User: I'm looking at a patch of protein surface that is hard to satisfy all at once. Greasy side chains (methionine, valine, proline, leucine) sit among lysines and an arginine, with a histidine and a tyrosine close by. A binder has to cover the grease without stranding the positive charges. The target is an HTH asnC-type domain-containing protein from unclassified Pyrococcus, and the binder is a 64-residue miniprotein. The sequences are:
Target: MPGIDEIDEIIVRELRKNSRITLTELGKKVGLTASAVKNRIEKLEKLGVIKGYSAVIDHSFFGEFITAIIELELIDPESQDLHKMLVPILKMRNISDVYKKTGEFPLVIKGTFKDVEALNSFLRSLRGHYLKNLIRRVRISIVLENFKEAGITLK
Starting binder: DDNDYFDVFARLANKLDSDEFEDAYDEGIAAYLEEKGLEEDDDEFYFSDDFVNFMMDFFEKYLQ

Predicted starting complex, target first:
């Protein structure tokens, strides 16, 4: 990738392993000052190599005890700009993942919910408001155990 | 139906480019949270009819 050198690759690999590594520690690994590492990280962010940062958390801290995978078969998916229709869902902090995928259920939403009523309220809002007229069928799965998420082994 | 969120939202999406659309949506959320005196720490307001109705009214200024 233009503008990416071997040191940048090492920085990205180290951040993928542990994004809480200090600039000083990372500088020691690549032979640079903390300031020079910071500049490279900012470059990598601007280039889109580093797309963002978040923590993988125990959602029960927020009282969210249900994790659901919601798969949607869409009606006439090319009749609307799907990206724009998804904006509300993408802003919801309890929604951790949204994918467009191959197969008969091309839209997948993963989220965490306080209880079954909260999950049902979300589903009603999708069907009645946010994705009204776009949903043909919904398939819902409840996650029973989470072993690994976003590269982090949890069990 | 003038109260149909999907129809209002779809018309807005057709009128604005992607950056403008997302900015308008962010402005609507900020206005809602300010009016209700809410913080951005609980996303259940997205599921409420109150929020949906607020956003429909907010978007009308872009659909003139």
């Amino acid at each position: 990738m233009p503008g990416i050198d071997e040191i940048d690759e090492i920085i990205v690999r180290e951040l993928r392993k542990n994004s809480r590594i200090t600039l000083t520690e990372l500088g020691k690994k690549v032979g640079l000052t903390a300031s020079a590492v910071k500049n490279r990280i900012e470059k990598l962010e601007k280039l889109g190599v580093i797309k963002g940062y978040s923590a993988v958390i125990d959602h029960s801290f927020f009282g969210e005890f249900i994790t659901a995978i919601i798969e949607l078969e869409l009606i006439d998916p090319e009749s609307q700009d799907l990206h724009k229709m998804l904006v509300p869902i993408l802003k919801m902090r309890n929604i951790s993942d949204v994918y467009k995928k191959t197969g008969e259920f091309p839209l997948v939403i993963k989220g965490t919910f306080k209880d079954v009523e909260a999950l049902n309220s979300f589903l009603r809002s999708l069907r009645g408001h946010y994705l009204k007229n776009l949903i043909r069928r919904v398939r819902i799965s409840i996650v029973l155990e989470n072993f690994k998420e976003a590269g982090i082994t949890l069990k | 139906d003038d109260n149909d969120y999907f129809d209002v939202f779809a018309r807005l999406a057709n009128k604005l480019d992607s950056d403008e659309f997302e900015d308008a949506y962010d402005e609507g959320i900020a206005a809602y949270l300010e009016e209700k005196g809410l913080e951005e720490d609980d996303d259940e307001f997205y599921f409420s009819d109150d929020f949906v109705n607020f956003m429909m009214d907010f978007f009308e200024k872009y659909l003139q």
How does the starting design approach the site?

Advisor: Mostly with aromatics ringed by acids. On the binder's helix 1, Phe6 and Phe9 cover target Met85, and Phe9 also reaches target Pro88. On helix 2, Phe21 and Tyr25 lie against target Val87, while Glu22 and Asp26 pair with target Lys91. Binder Asp4 pairs with target Lys132, and Glu40 with target Arg93. On helix 3, Val52 touches target His129. Both the complexes and the verdicts on them are computed, not measured: each mutant is judged by its modelled structure and how its interface scores. The starting design is the first running best.

User: Take D49E, on helix 3. What does one more carbon do to that acid?

Advisor: Predicted affinity is essentially unchanged, so the running best stays. Asp49 hydrogen-bonds to target His129; Glu49 keeps that bond and also packs against the histidine. Elsewhere, binder Asp43 loses a hydrogen bond to the backbone of target Asn94. The two acids share charge and polarity, which probably explains the small effect.

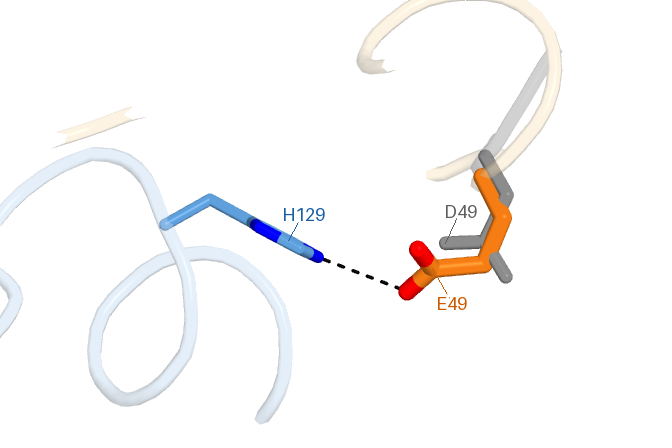
D49E in close-up, with target His129. Only one of the repeated predictions is pictured each time, with dashes for its possible hydrogen bonds; only those that persist from model to model count as bonds in the text.

User: What about S18Y+E44L, one change at the start of helix 2 and one in the loop before helix 3?

Advisor: This mutant is superior by the score and becomes the running best. Ser18 hardly reaches target Lys84, whereas Tyr18 hydrogen-bonds to target His83 and packs on His83, Lys84 and Val87. Glu44 has only slight contact with target Lys114 and Ala118, and Leu44 has no steady contact. The larger side chain at 18 plausibly helps, but the pair was not separated.

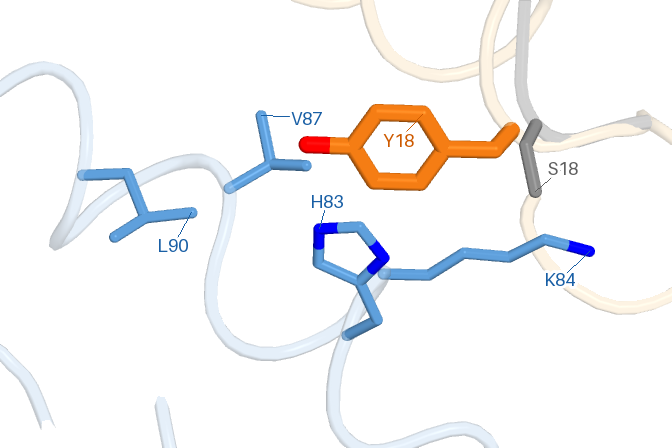
S18Y in close-up, with target His83, Lys84, Val87 and Leu90.

User: Now D7N+Y25P. Position 7 is on helix 1, and 25 is in the middle of helix 2.

Advisor: It comes out far behind in the prediction, and the running best is kept. Before the changes, Tyr25 packs on target Val87, Pro88 and Lys91, and Asp7 lies only near target Asn133. Afterwards the model no longer settles on a reliable placement, so new contacts can't be read. Proline tends to disrupt helices, a likely cause, though D7N came with it.

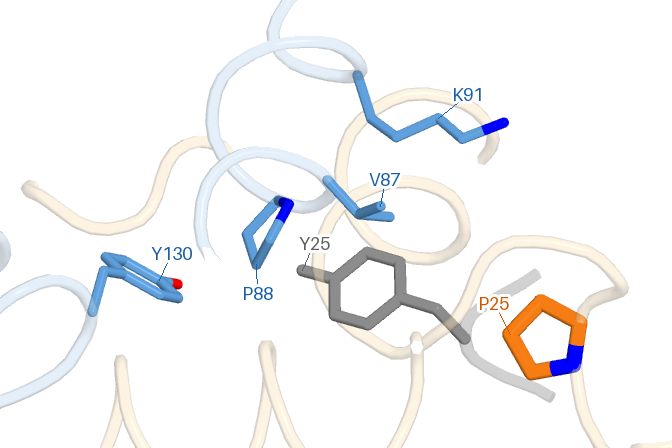
Y25P laid onto the earlier design's pose, with target Val87, Pro88, Lys91 and Tyr130.

User: And F6G+F47G, which strips an aromatic from helix 1 and another from the loop leading into helix 3?

Advisor: Predicted affinity falls, so neither change is carried forward. Phe6 covers target Gln80, Met85, Leu131, Lys132 and Asn133, and reaches Leu134; Gly6 is left with a faint touch on Lys132. Phe47 packs on target Met92, Ser121 and Phe122, but Gly47 only grazes Ser121 and Ser125. Glycine has no side chain to cover grease, which probably accounts for the loss, without saying which position matters more.

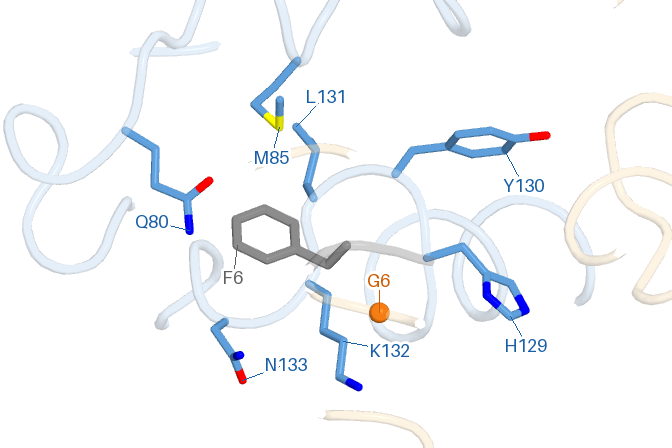
F6G in close-up, with target Gln80, Met85, His129, Tyr130, Leu131, Lys132 and Asn133.

User: A gentler pair, then: A10S on helix 1 with D42E in the loop between helices 2 and 3.

Advisor: The prediction puts it level with the running best, which stays. Residue 10 remains at the fringe of target Gln80 and Met85, and residue 42 at the fringe of target Arg93. Binder Asp43 now sits near target Glu64, a pairing of like charges. Both swaps are small and leave their own contacts alone, consistent with the flat result.

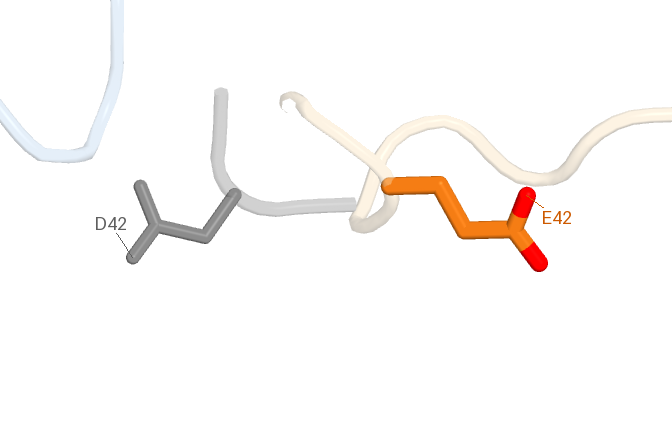
D42E, with the old binder laid onto the new pose; no target residue is close enough to be drawn.

User: What does V52F do on helix 3, facing the target's histidine?

Advisor: It comes out ahead in the prediction and is the new running best. Val52 packs on target His129 alone; Phe52 covers His129 and Tyr130. Binder Tyr46 gives up its packing on target Lys91, and Phe47 its packing on Met92. A larger, aromatic side chain probably suits these two aromatic neighbours.

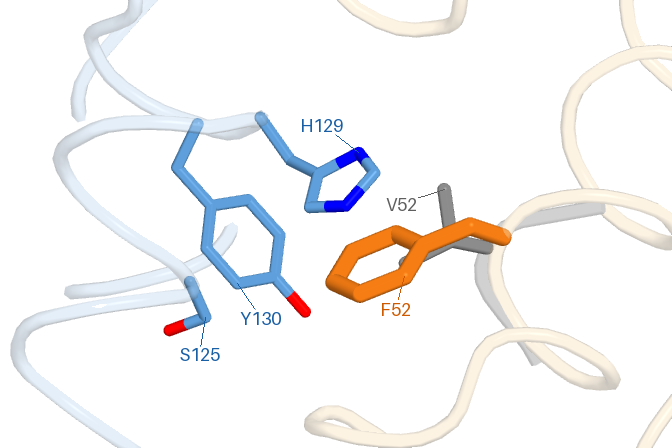
V52F in close-up, with target Ser125, His129 and Tyr130.

User: Does the nearby loop residue need its ring? Try F47L.

Advisor: Predicted affinity barely moves, and the running best keeps Phe47. The phenylalanine packs on target Ser121, Phe122 and Ser125; Leu47 still covers Ser121 and Phe122 but gives up Ser125. Leucine is also greasy and fairly large, so it may be an adequate stand-in here.

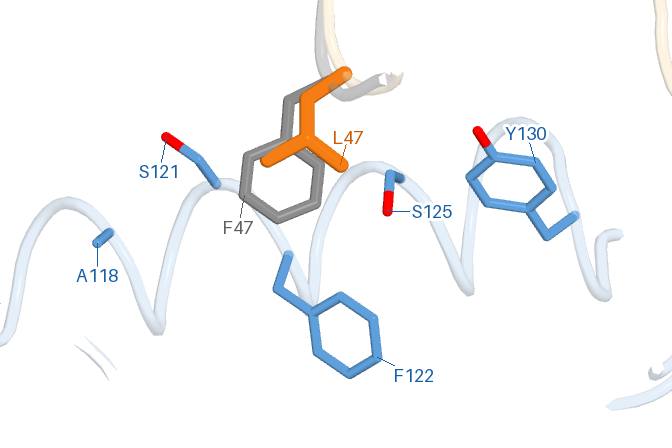
F47L in close-up, with target Ala118, Ser121, Phe122, Ser125 and Tyr130.

User: Y18N+Y25F changes both helix 2 tyrosines. How does that mutant do?

Advisor: It is inferior by the score, so both tyrosines stay. Asn18 loses Tyr18's hydrogen bond to target His83 and its packing there and on Val87, keeping only slight contact with Asp81 and Lys84. Phe25 holds the same target residues as Tyr25: Val87, Pro88 and Lys91. Binder Phe6 also loses target Asn133. The short Asn18 is the likelier culprit on contacts, but the pair can't prove it.

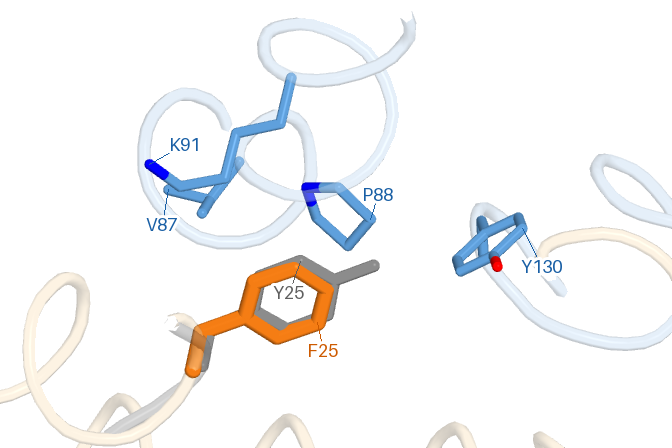
Y25F in close-up, with target Val87, Pro88, Lys91 and Tyr130.

User: Back to helix 3. Would a flexible greasy chain serve as well there, as in F52M?

Advisor: Predicted affinity is lower, and Phe52 remains in the running best. Met52 still packs on target His129 and Tyr130, so the list of contacts doesn't explain the drop. One inference is that the aromatic ring matters beside those two residues, since neither valine nor methionine matches phenylalanine here.

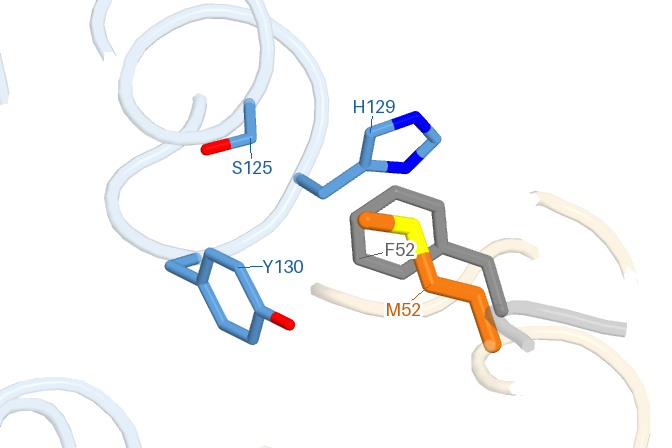
F52M in close-up, with target Ser125, His129 and Tyr130.

User: Y46D puts an acid in the loop in place of a tyrosine. What happens?

Advisor: There is no real shift in predicted affinity, and the running best stays. Tyr46 packs on target Met92 and makes a backbone hydrogen bond to Tyr130; Asp46 has no steady contact. In exchange, binder Asp42 forms a salt bridge with target Arg93, and Phe47 packs on Met92 and Tyr130. Those gains may offset the loss.

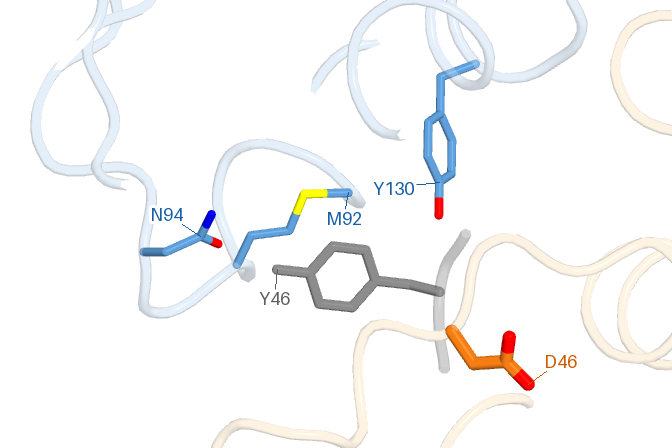
Y46D in close-up, with target Met92, Asn94 and Tyr130.

User: F21L, on helix 2, trades a ring for a smaller greasy chain. Where does it land?

Advisor: Predicted affinity rises, and this mutant becomes the running best. Both Phe21 and Leu21 pack on target Lys84 and Val87, so the direct contacts don't account for the gain. Binder Ala10 now packs on target Met85. Perhaps the smaller side chain fits more comfortably, but that is only a guess.

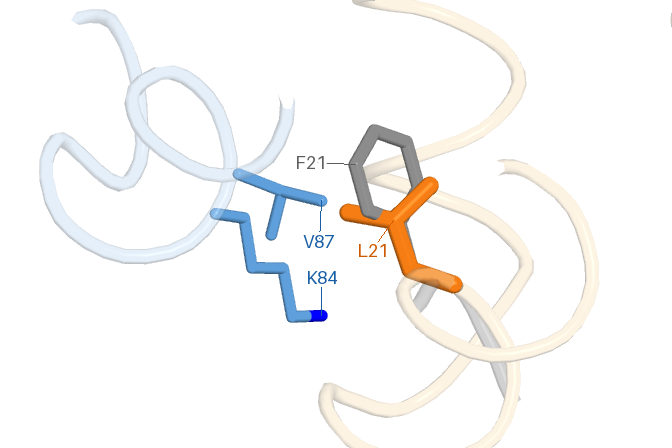
F21L in close-up, with target Lys84 and Val87.

User: Helix 1 again, with D7L+A13E: one acid removed, another added.

Advisor: The mutant comes out behind in the prediction, and the running best is unchanged. Leu7 has no steady contact, where Asp7 merely neared target Asn133. Glu13 keeps Ala13's packing on target Lys84 and the backbone hydrogen bond to it. Binder Asp4 gains packing on target Lys132, and Tyr46 a hydrogen bond to the backbone of Lys91. However, Phe6 loses Leu131 and Asn133, and Phe9 loses Met85. That lost greasy cover may be the cost; which change causes it is unresolved.

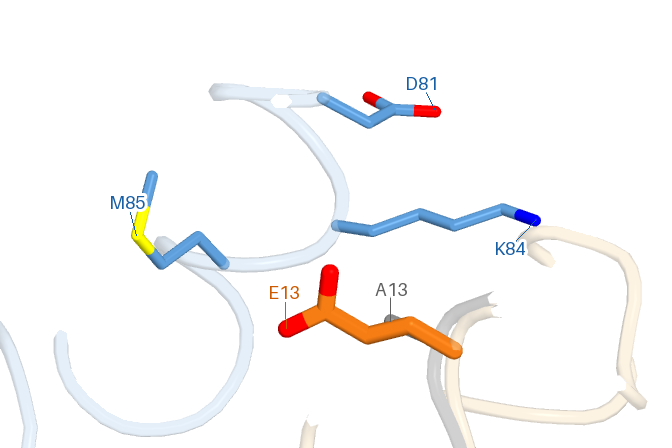
A13E in close-up, with target Asp81, Lys84 and Met85.

User: What of L33A+F45Q, where neither original residue steadily touches the target?

Advisor: By the score it is neither superior nor inferior, so it isn't adopted. Ala33 stays out of contact, while Gln45 packs on target Met92 and makes a backbone hydrogen bond to Tyr130. Why those new contacts bring no predicted gain isn't evident from the model.

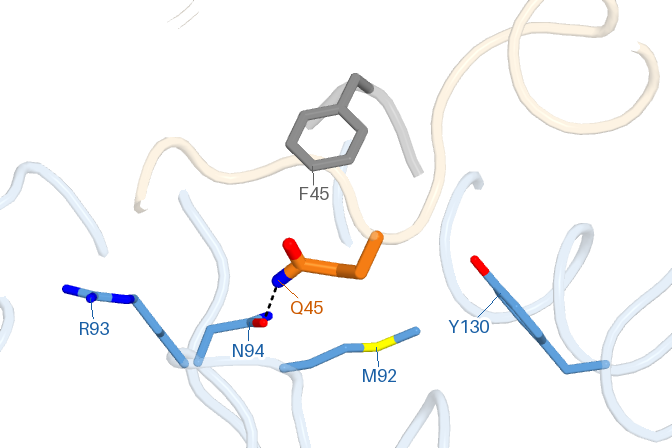
F45Q, with the old binder laid onto the new pose, and target Met92, Arg93, Asn94 and Tyr130.

User: D41E lengthens another loop acid. Does it matter?

Advisor: Hardly: predicted affinity is about the same, and Asp41 is retained. Either acid only skirts target Arg93. Binder Phe52 picks up packing on target Ser125. The charge is unchanged, which fits the flat outcome.

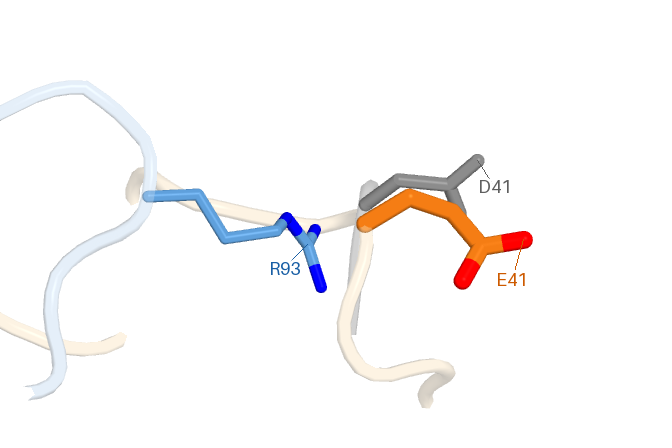
D41E in close-up, with target Arg93.

User: Could a polar chain without a ring replace the helix 2 tyrosine, as in Y18Q?

Advisor: The prediction calls it a tie, and the running best keeps Tyr18. Gln18 still packs on target His83 and Lys84 but loses the hydrogen bond to His83 and the contact with Val87. Binder Glu22 gains Val87 while losing its salt bridge with Lys91, and Phe52 gains Ser125. Glutamine may be long enough to preserve the useful cover.

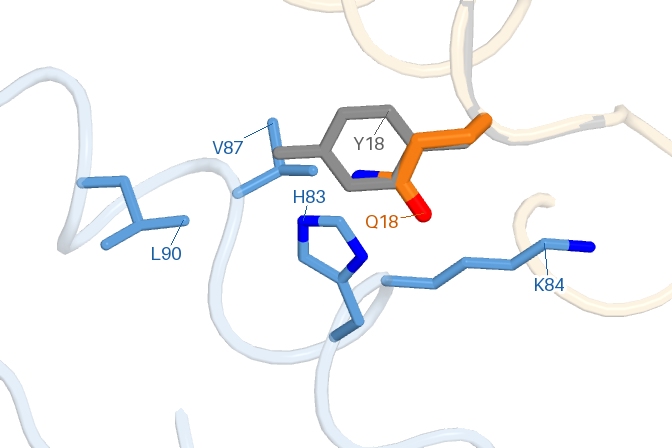
Y18Q in close-up, with target His83, Lys84, Val87 and Leu90.

User: E22A deletes a charge facing a lysine. What is the effect?

Advisor: Predicted affinity holds steady, and Glu22 remains in the running best. Glu22 packs on target Lys91 and forms a salt bridge with it; Ala22 only brushes Val87 and Lys91. Elsewhere, binder Asp43 gains a salt bridge with target Arg93, Asp41 a backbone hydrogen bond to it, and Phe52 packing on Ser125. These may compensate for the missing charge pair.

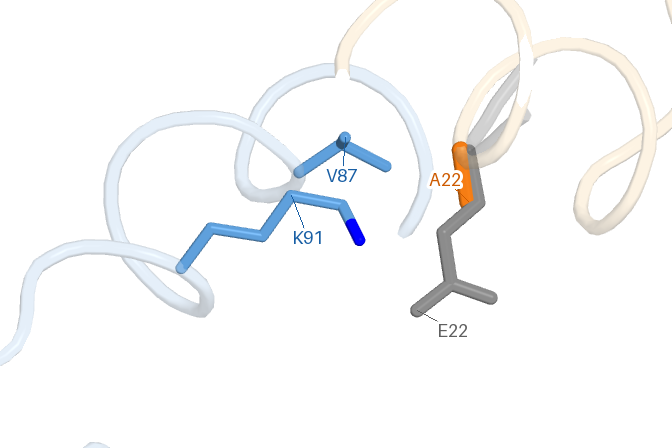
E22A in close-up, with target Val87 and Lys91.

User: And D17Q, in the loop before helix 2?

Advisor: It matches the running best in the prediction without displacing it. Asp17 and Gln17 both lie at the edge of target Lys84, and binder Glu22 gains packing on Val87. With so little contact at 17, losing its charge probably costs little.

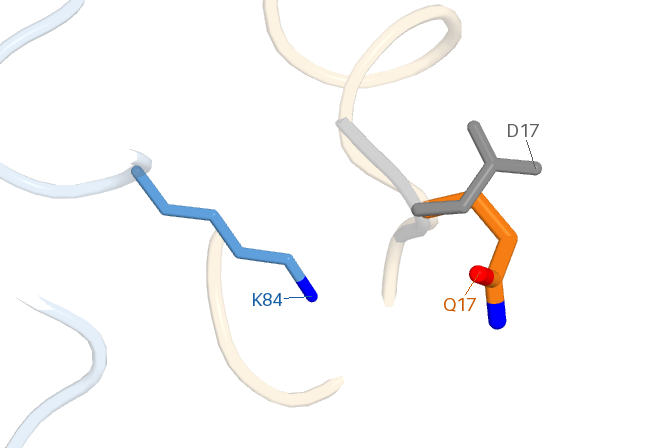
D17Q in close-up, with target Lys84.

User: A10H+D49Y adds two rings, one on helix 1 and one on helix 3. Does the extra bulk pay?

Advisor: No, predicted affinity falls, and both changes are dropped. His10 packs on target Met85, as Ala10 does. Tyr49 has no steady contact, where Asp49 was only near target His129. Binder Asp41 gains a backbone hydrogen bond to Arg93. These contacts don't explain the fall, and the pair leaves its source open.

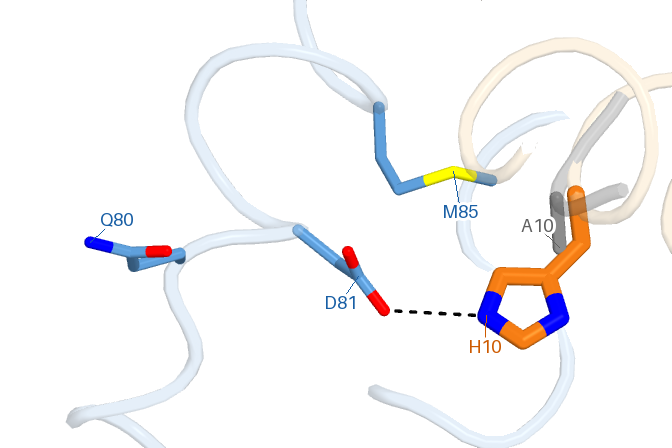
A10H in close-up, with target Gln80, Asp81 and Met85.

User: What if a loop acid is removed altogether, with D42G?

Advisor: Predicted affinity stays where it was, so the running best stands. Asp42 only skirts target Arg93, while Gly42 makes a backbone hydrogen bond to it. Binder Phe52 also gains packing on Ser125. Since Asp42's side chain was doing little at the interface, its removal is plausibly cheap.

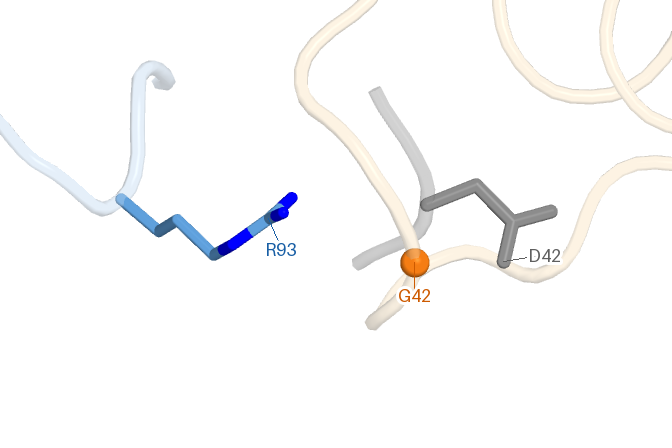
D42G in close-up, with target Arg93.

User: Which design is best overall, then?

Advisor: The F21L mutant, which carries S18Y+E44L, V52F and F21L together. By the score it is far superior to the starting design, and its modelled interface is confident. Whether it binds in reality is unknown.
Best design: DDNDYFDVFARLANKLDYDELEDAYDEGIAAYLEEKGLEEDDDLFYFSDDFFNFMMDFFEKYLQ

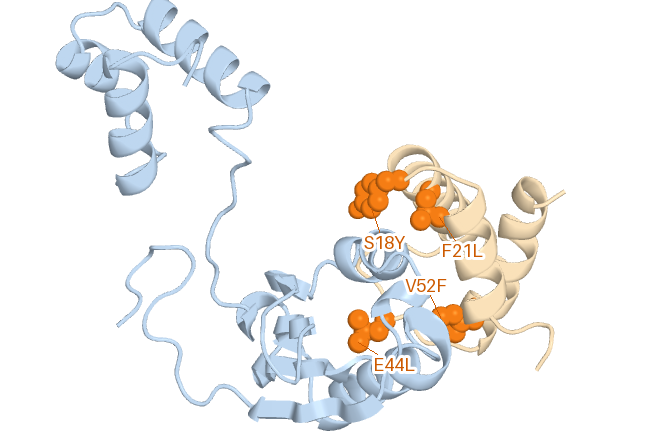
The whole complex, target pale blue and binder pale orange, with the side chains that differ from the start as orange spheres.

User: So what does this target want from a binder?

Advisor: The predictions favor greasy cover first, with acids around it. On helix 1, keep Phe6 and Phe9 over target Met85 and its neighbours; losing Phe6 along with Phe47 is predicted to hurt. Ala10 and Ala13 work as small residues, while larger ones there have appeared only in losing pairs or, for serine at 10, in a neutral one.

On helix 2, position 18 wants a side chain long enough to cover target His83 and Lys84. Tyrosine and glutamine score alike; asparagine lost, but alongside Y25F. Leucine is preferred to phenylalanine at 21, against Lys84 and Val87. Tyr25 covers Val87, Pro88 and Lys91, and proline there is best avoided, though it was tested only with D7N.

On helix 3, phenylalanine at 52 is favored over valine and methionine beside target His129 and Tyr130. At 47, leucine can replace phenylalanine, but glycine is a risk.

Acids suit the lysines and arginine: Asp4 faces Lys132, and Glu22 and Asp26 face Lys91. Yet no single charge should be assumed essential, as E22A, D17Q and D42G all score level. Tyr46 is similarly replaceable by aspartate. Spend design effort on the greasy and aromatic core, and don't count a new contact as a gain in itself: F45Q adds some without any predicted benefit.